The target was a histidine kinase from a Planctomycetota bacterium, possibly a single domain of it, and the binder was a nanobody. Every structure and binding verdict here was computed, and none was measured.

Target sequence: MIRVSHIIANRARPFILDATMSIAEASRFLRKHHVGGAPVTADGRLVGFCSERDIVYRLVGDGRDPDKTVVAEIMSTNVITASPGETALECEDKMREAHVRHLPILEDGEVVACISLRNVLKSELAEYKLEVDCLTDYIRGA

Starting design: EVQLVESGGGLVQAGGSLRLSCVASGIILEYQPMAWYRQPPGNERDWVATIIDDVQILADSVKGRFTVSRDNAKNTLYLQMNSLEPEDTATYYCWDYDEEIWGQGTLVTVSS

Co-folded model of the target and the binder:
Amino acid sequence: MIRVSHIIANRARPFILDATMSIAEASRFLRKHHVGGAPVTADGRLVGFCSERDIVYRLVGDGRDPDKTVVAEIMSTNVITASPGETALECEDKMREAHVRHLPILEDGEVVACISLRNVLKSELAEYKLEVDCLTDYIRGA
Amino acid sequence: EVQLVESGGGLVQAGGSLRLSCVASGIILEYQPMAWYRQPPGNERDWVATIIDDVQILADSVKGRFTVSRDNAKNTLYLQMNSLEPEDTATYYCWDYDEEIWGQGTLVTVSS
Repeated sequence: MIRVSHIIANRARPFILDATMSIAEASRFLRKHHVGGAPVTADGRLVGFCSERDIVYRLVGDGRDPDKTVVAEIMSTNVITASPGETALECEDKMREAHVRHLPILEDGEVVACISLRNVLKSELAEYKLEVDCLTDYIRGA
Repeated sequence: EVQLVESGGGLVQAGGSLRLSCVASGIILEYQPMAWYRQPPGNERDWVATIIDDVQILADSVKGRFTVSRDNAKNTLYLQMNSLEPEDTATYYCWDYDEEIWGQGTLVTVSS
């Protein structure tokens, strides 16, 4: 059973957008850091999540100007989160149920990380591989 | 049916103040992320402010002059506008992020 605290143990600070950043700036930020989305904060508090999908649908699809539109205008505001004490399986369930691929991690009201569905699945696969290796060793008398 | 109704607009001298109200029906405003927008005459709507829970986010052009708040008992969103300038002349709208609806708007005219 893998917990979020294990998944994020050695991570650098999360990539975070400010709510008043222009979409042009936010798009460059996402590209620079190779992330498909990021948590959005105002005054250090989580207020939303902005993804490439949000930009495609709510900015480009609506014909908005990326220099005159700020993240607060197009971000997702119903953000599903998790805590470091939750399990990888619980986080996977949250992401599937909410149809999201990223999950901000809150500790004491602050965003301390953001994990992806890929991060969670990799962790679960690694745990399953260890279980298989242990069973294989037992059967072979290793 | 979800409805938003703005009120409180009017004519005001530069440097004056107004408080706009947005009364919601069909939803519980306390739980809704909300925004204020404004549409100057002959121009597109501009974002003014967003409120999520107790956190307000203000456009640079109105920081220090405008404040967003709610009265949950009255199911009402407020925009307090101070130190008004002629450039603040616009029809002001409230917006509900979840329902994706606008109110009808309230006109604010700031004379020099």

Residues are numbered sequentially along each chain, without an antibody numbering scheme. In the starting model, the binder's CDR2 lay across a hydrophobic patch: I52, V55 and I57 all met target V47, and I57 also reached target A19 and A42. Beside them, binder D54 formed a salt bridge with target R45.

From the binder's framework, W47 rested against target V70, A72 and E73, and Y37 hydrogen-bonded to that glutamate. Binder P33 in CDR1 and Y97 in CDR3 both leaned on target T77. Y97 also hydrogen-bonded to the backbone of target A72, and binder D98 to target N78. This was the first working design.

## Design 1: I57F

The predicted verdict on I57F was an impaired binder. The isoleucine had fitted against target A19, A42 and V47, whereas the phenylalanine variant could not be placed reliably. A rigid ring may have been too large for this patch of small side chains. The edit was dropped.

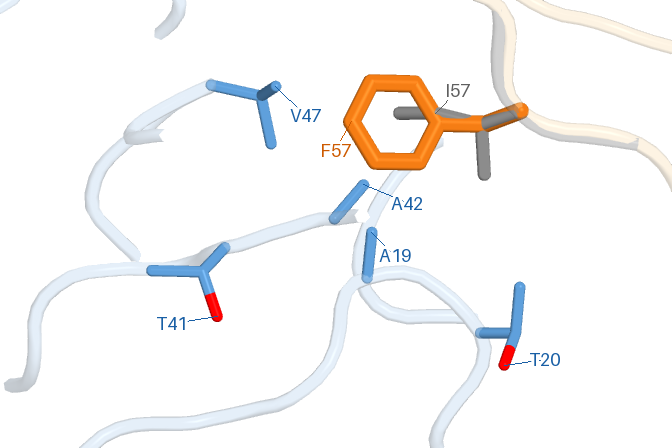
I57F laid onto the earlier pose near target A19, A42 and V47, with the old side chain gray, the new one orange and target residues blue. Dashes in these pictures mark polar contacts in a single prediction; the text goes by what most predictions agree on, which may be fewer bonds.

## Design 2: P33G

With P33G, the binder was predicted to grip the target far better. The proline had rested on target T77, while the glycine made no consistent contact. Nearby, binder I52 now also reached target M75 and T77, V55 reached target A42, and I57 reached target A72. Removing the ring and freeing the backbone may have let CDR2 settle more closely. This became the working design.

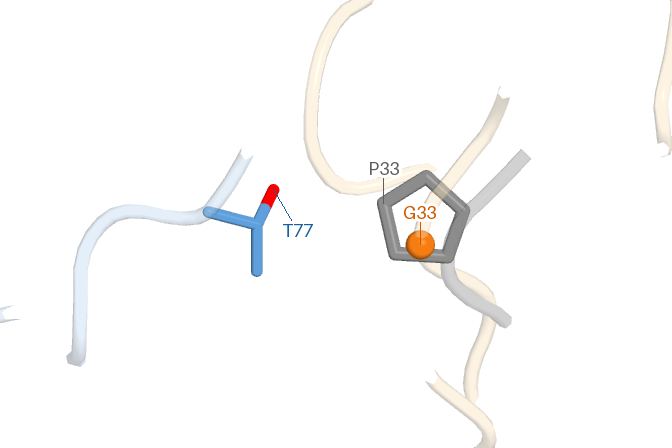
P33G beside target T77.

## Design 3: D98Y

D98Y was predicted to weaken binding greatly. The aspartate had hydrogen-bonded to target N78, which the tyrosine only grazed. The lost bond need not have been the cause, since a bulky ring might itself sit poorly beside this loop. The edit was not kept.

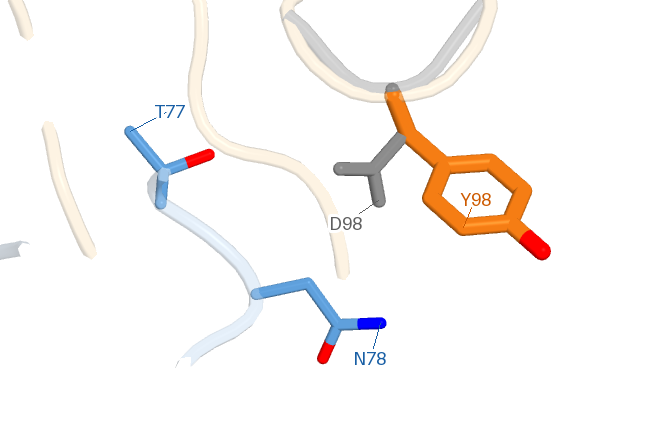
D98Y with target T77 and N78.

## Design 4: L58Y

L58Y was computed to be strongly unfavorable for binding. Leucine and tyrosine alike only brushed target T20 from this CDR2 position, so the contacts did not explain the drop. The working design kept its leucine.

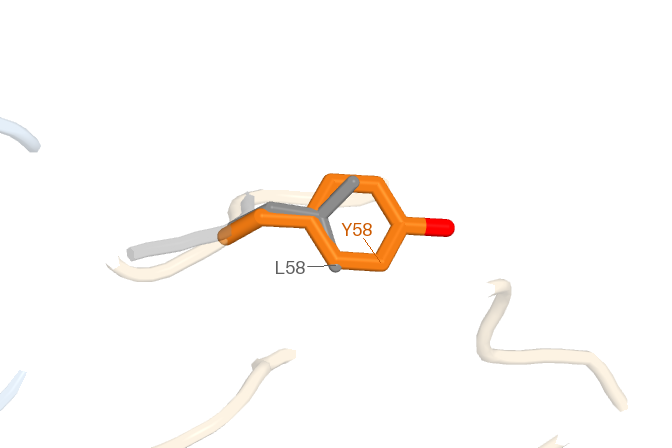
L58Y, with no target residue close enough to be drawn.

## Design 5: G33A/I52V/L58Y

The predicted call on G33A/I52V/L58Y was much reduced binding. No dependable pose emerged. The edits added a methyl group at binder position 33 and shortened the side chain lying on target V47, M75 and T77. They also included L58Y, already costly alone, so the other two could not be judged. None was retained.

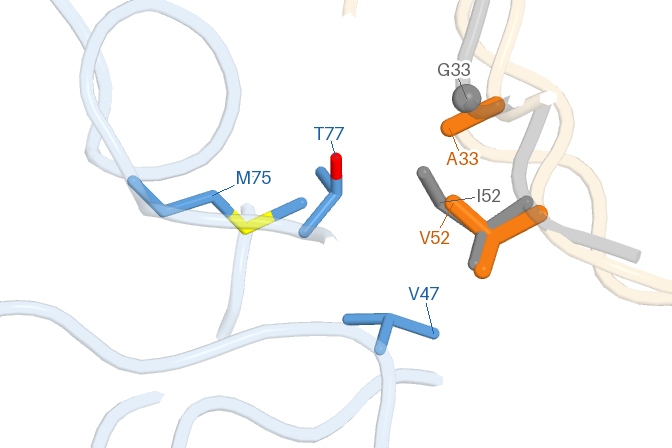
The I52V and G33A edits near target V47, M75 and T77.

## Design 6: Y97R

With Y97R, the modelled interaction suffered badly. Like the tyrosine, the arginine lay against target T77 and hydrogen-bonded to the backbone of target A72, and it added bonds to the backbones of target E73 and M75. However, it brought a positive charge close to target R58. Repulsion plausibly outweighed the extra bonds, and the edit was discarded.

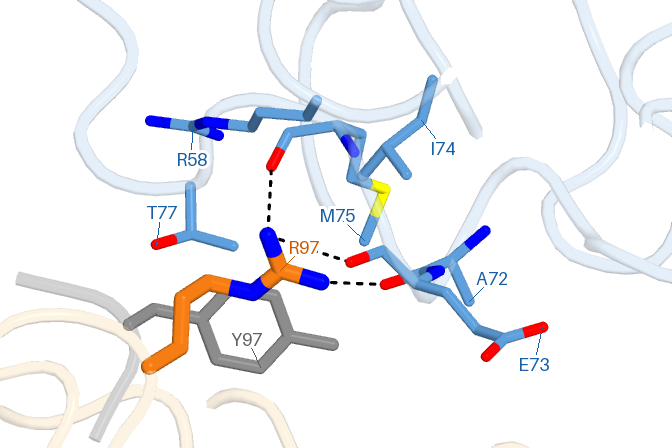
Y97R among target R58, A72, E73, M75 and T77.

## Design 7: V55F

V55F was entered as a severely impaired binder in prediction. The valine had nestled against target A42, R45 and V47, and with phenylalanine the binding pose was uncertain. The site probably lacked room for an aromatic ring. Valine stayed.

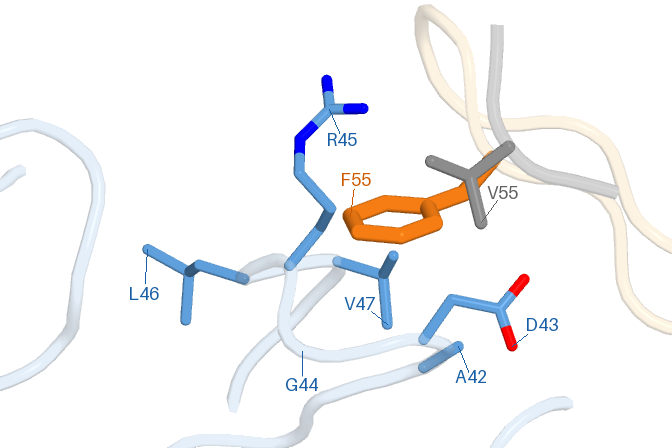
V55F laid onto the earlier pose near target A42, R45 and V47.

## Design 8: I52Y/V55G/L58P

With I52Y/V55G/L58P, the expected grip was far worse. Both I52 and V55 had covered target V47; one was enlarged and the other lost its side chain, while proline constrained the backbone farther along. Any of these could have disturbed CDR2, and no credible pose was available to separate them. The set was dropped.

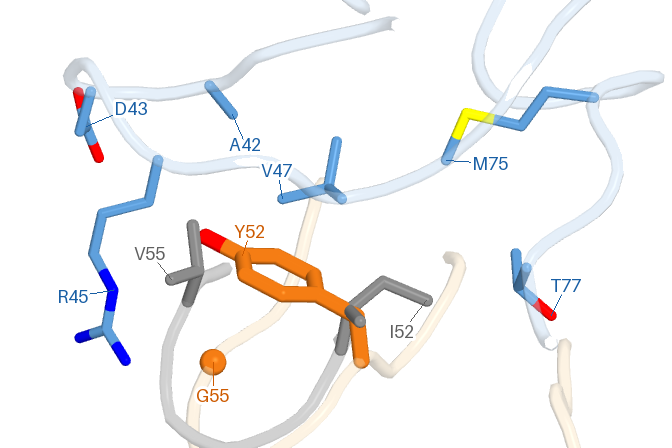
The I52Y and V55G edits near target A42, R45, V47, M75 and T77.

## Design 9: I57T

I57T was predicted to weaken binding sharply. The isoleucine had spanned target A19, A42, V47 and A72, and the threonine variant found no reliable placement. Threonine is branched too, but shorter and polar. Together with I57F, this suggested that the patch needed both grease and a particular shape. Isoleucine stayed.

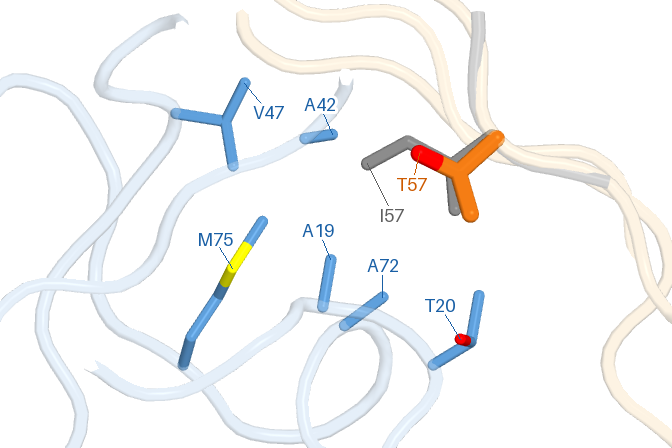
I57T laid onto the earlier pose near target A19, A42, V47 and A72.

## Design 10: I52Q/L58N/Y97F

I52Q/L58N/Y97F was modelled as highly unfavorable. Two aliphatic side chains became amides, including the one on target V47 and M75, and position 97 lost the hydroxyl that could bond to the backbone of target A72. Either kind of change might have hurt, but the pose was too uncertain to apportion blame. None carried forward.

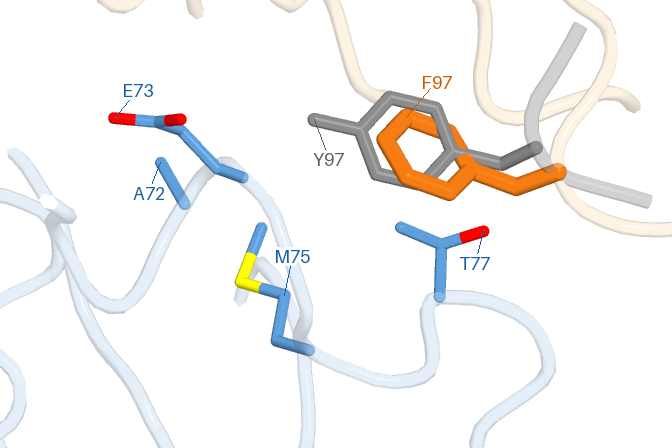
The Y97F edit near target A72, E73, M75 and T77.

## Design 11: D53G/D54S/V55L

For D53G/D54S/V55L, the prediction was a large reduction in binding. No trustworthy complex was obtained. Binder D53 had made no lasting contact, but serine could not replace the charge pairing between D54 and target R45, and leucine changed the shape against target A42 and V47. Their separate effects were unknown, and the working design was unchanged.

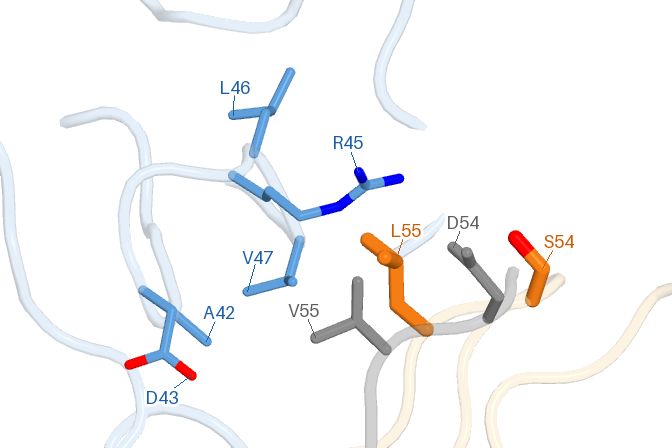
The V55L and D54S edits near target A42, R45 and V47.

## Design 12: I52K/D53R/D98A

With I52K/D53R/D98A, the computed interaction suffered heavily. The variant had no convincing pose. Lysine put a charge where isoleucine had covered target V47 and M75, arginine made CDR2 more positive on the side near target R45, and alanine could not hydrogen-bond to target N78. The charges were plausible culprits, though neither was tested alone. All three edits were set aside.

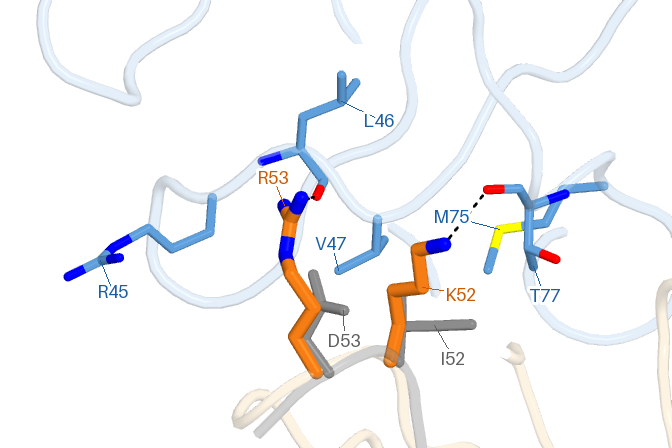
The I52K and D53R edits near target R45, V47, M75 and T77.

## Design 13: I52V/L58I/D98T

The predicted verdict on I52V/L58I/D98T was an improved binder. Binder V52 still lay on target V47 and T77 but no longer reached M75. Binder I58 gave up the faint touch on target T20, and T98 only skimmed target N78. These thinner contacts did not explain the gain, and no single edit could be credited. The bond to N78 was evidently dispensable in this combination. All three edits entered the working design.

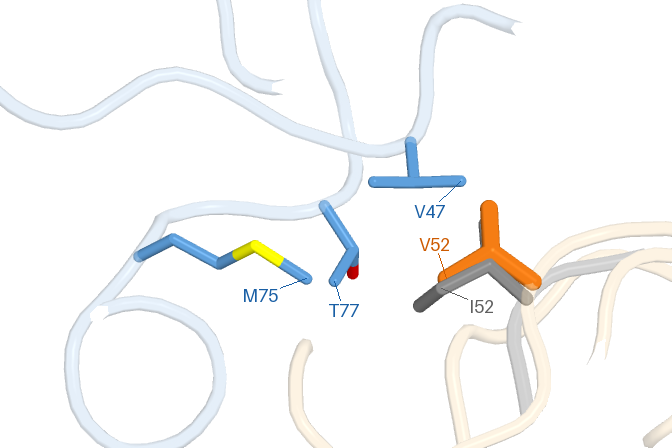
The I52V edit with target V47, M75 and T77.

## Design 14: V55A

With V55A, the binder was predicted to hold the target less well. Valine had fitted against target A42, R45 and V47, while alanine lost A42 and hardly reached the other two. Since phenylalanine had also fared poorly, the site appeared to favor an intermediate size. The edit was dropped.

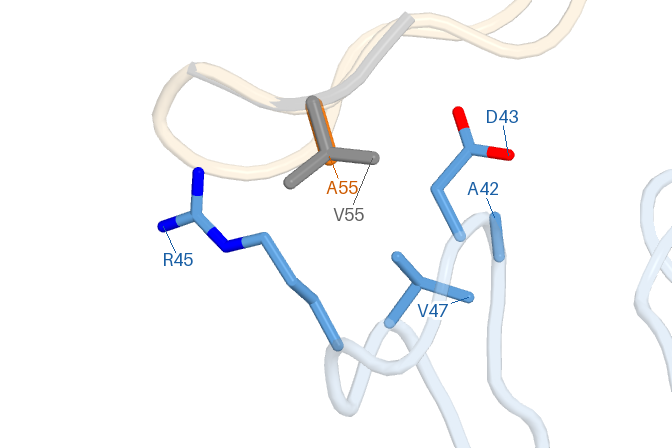
V55A with target A42, R45 and V47.

## Design 15: E30S

E30S left predicted binding about as it was. Neither glutamate nor serine at this CDR1 position made regular contact with the target, which probably explained why removing the charge mattered so little. The working design kept E30.

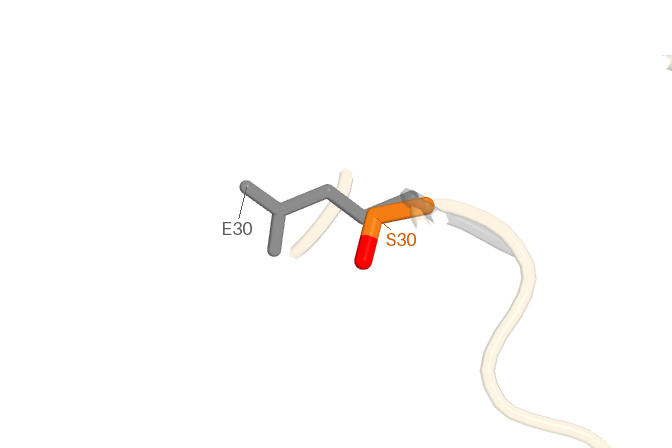
E30S, with no target residue near enough to be drawn.

## Design 16: Y97N

Y97N was predicted to be favorable for binding. The asparagine gave up the tyrosine's bond to the backbone of target A72 but stayed against target T77. It hydrogen-bonded to target R58, T77 and the backbone of M75, and its own backbone also bonded to R58. Elsewhere, the backbone of binder G33 gained a bond to target T77, and binder Y37 recovered its packing and hydrogen bond with target E73.

A small neutral amide can both donate and accept hydrogen bonds, so it probably suited this polar site without the repulsion suspected for arginine. This became the working design.

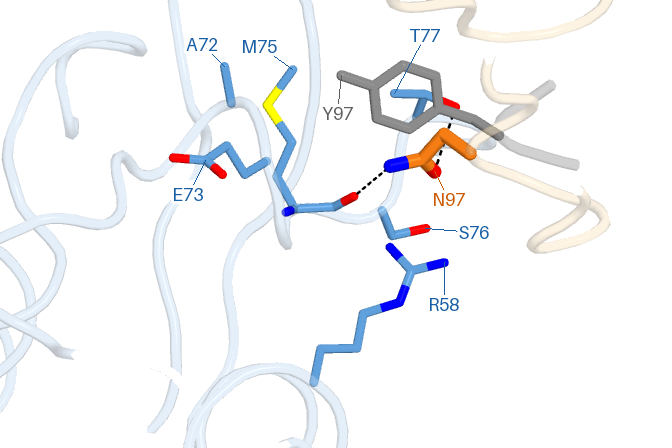
Y97N among target R58, A72, E73, M75, S76 and T77.

## Design 17: T50F

The predicted call on T50F was essentially no change in binding. Threonine had scarcely met target A72, whereas phenylalanine pressed against A72 and E73. In exchange, binder W47 lost target A72 while gaining T20, and binder I57 lost target V47 and A72. Binder D46 and E100 also came near the like charges of target E73 and D62, respectively. Gains and losses seemed to cancel, and the edit was not adopted.

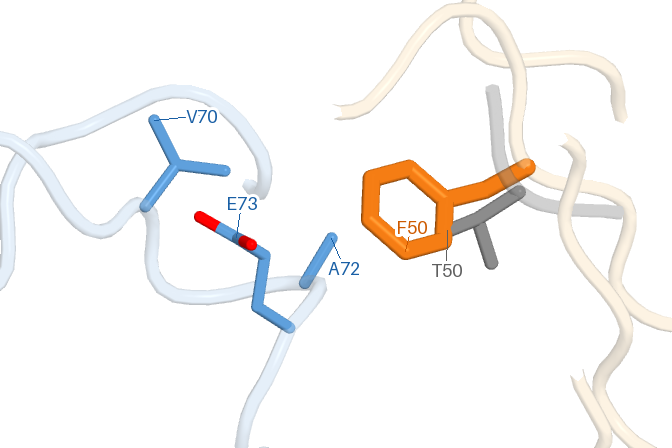
T50F with target V70, A72 and E73.

## Design 18: V52W/N97D/E100D

With V52W/N97D/E100D, the predicted interaction suffered greatly. The variant could not be positioned with confidence. Tryptophan added bulk where valine had met target V47 and T77, aspartate removed the donor group of binder N97, and E100D shortened a side chain that had lain along target R58 in a salt bridge. Each was a possible cause, and none was kept.

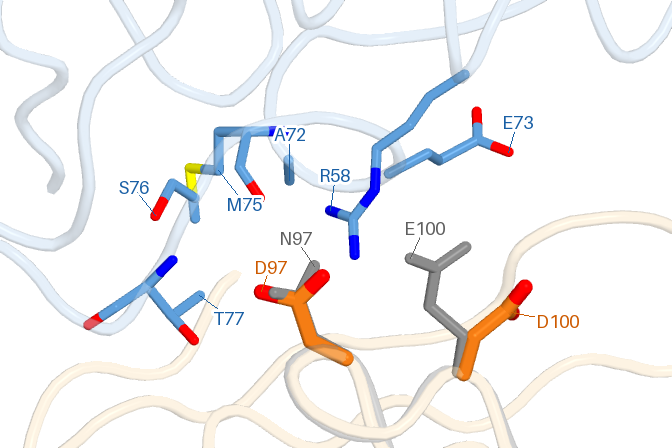
The N97D and E100D edits laid onto the earlier pose near target R58, M75 and T77.

## What the target favored

The best binder overall was design 16, carrying P33G/I52V/L58I/Y97N/D98T. Its interface was modelled with confidence, and its predicted binding was far better than that of the starting design.

Final design: EVQLVESGGGLVQAGGSLRLSCVASGIILEYQGMAWYRQPPGNERDWVATIVDDVQIIADSVKGRFTVSRDNAKNTLYLQMNSLEPEDTATYYCWDNTEEIWGQGTLVTVSS

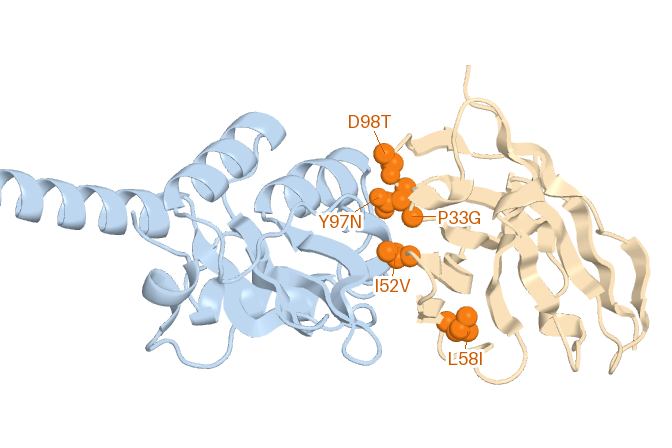
The whole final complex, with the target pale blue, the binder pale orange and the side chains that differ from the start as orange spheres.

The predictions favored compact aliphatic side chains on the patch around target V47: valine at binder positions 52 and 55, and isoleucine at 57. Around target T77, they favored glycine at binder position 33 and a small neutral amide at 97, able to link target R58, M75 and T77.

Binder D54 and E100 supplied negative partners for target R45 and R58, while framework Y37 and W47 covered target E73 and its neighborhood. These belonged to the favored interface, although none was edited alone. Binder I58 and T98 arrived together with V52, so their individual worth remained unknown.

The predictions argued against aromatic rings at binder positions 55 and 57, tyrosine at 58 or 98, alanine at 55, threonine at 57, and a positive charge at 97 beside target R58. Large, polar or charged residues at binder position 52 also fared poorly, though only in combinations. Throughout, fit and charge appeared to matter more than added bulk.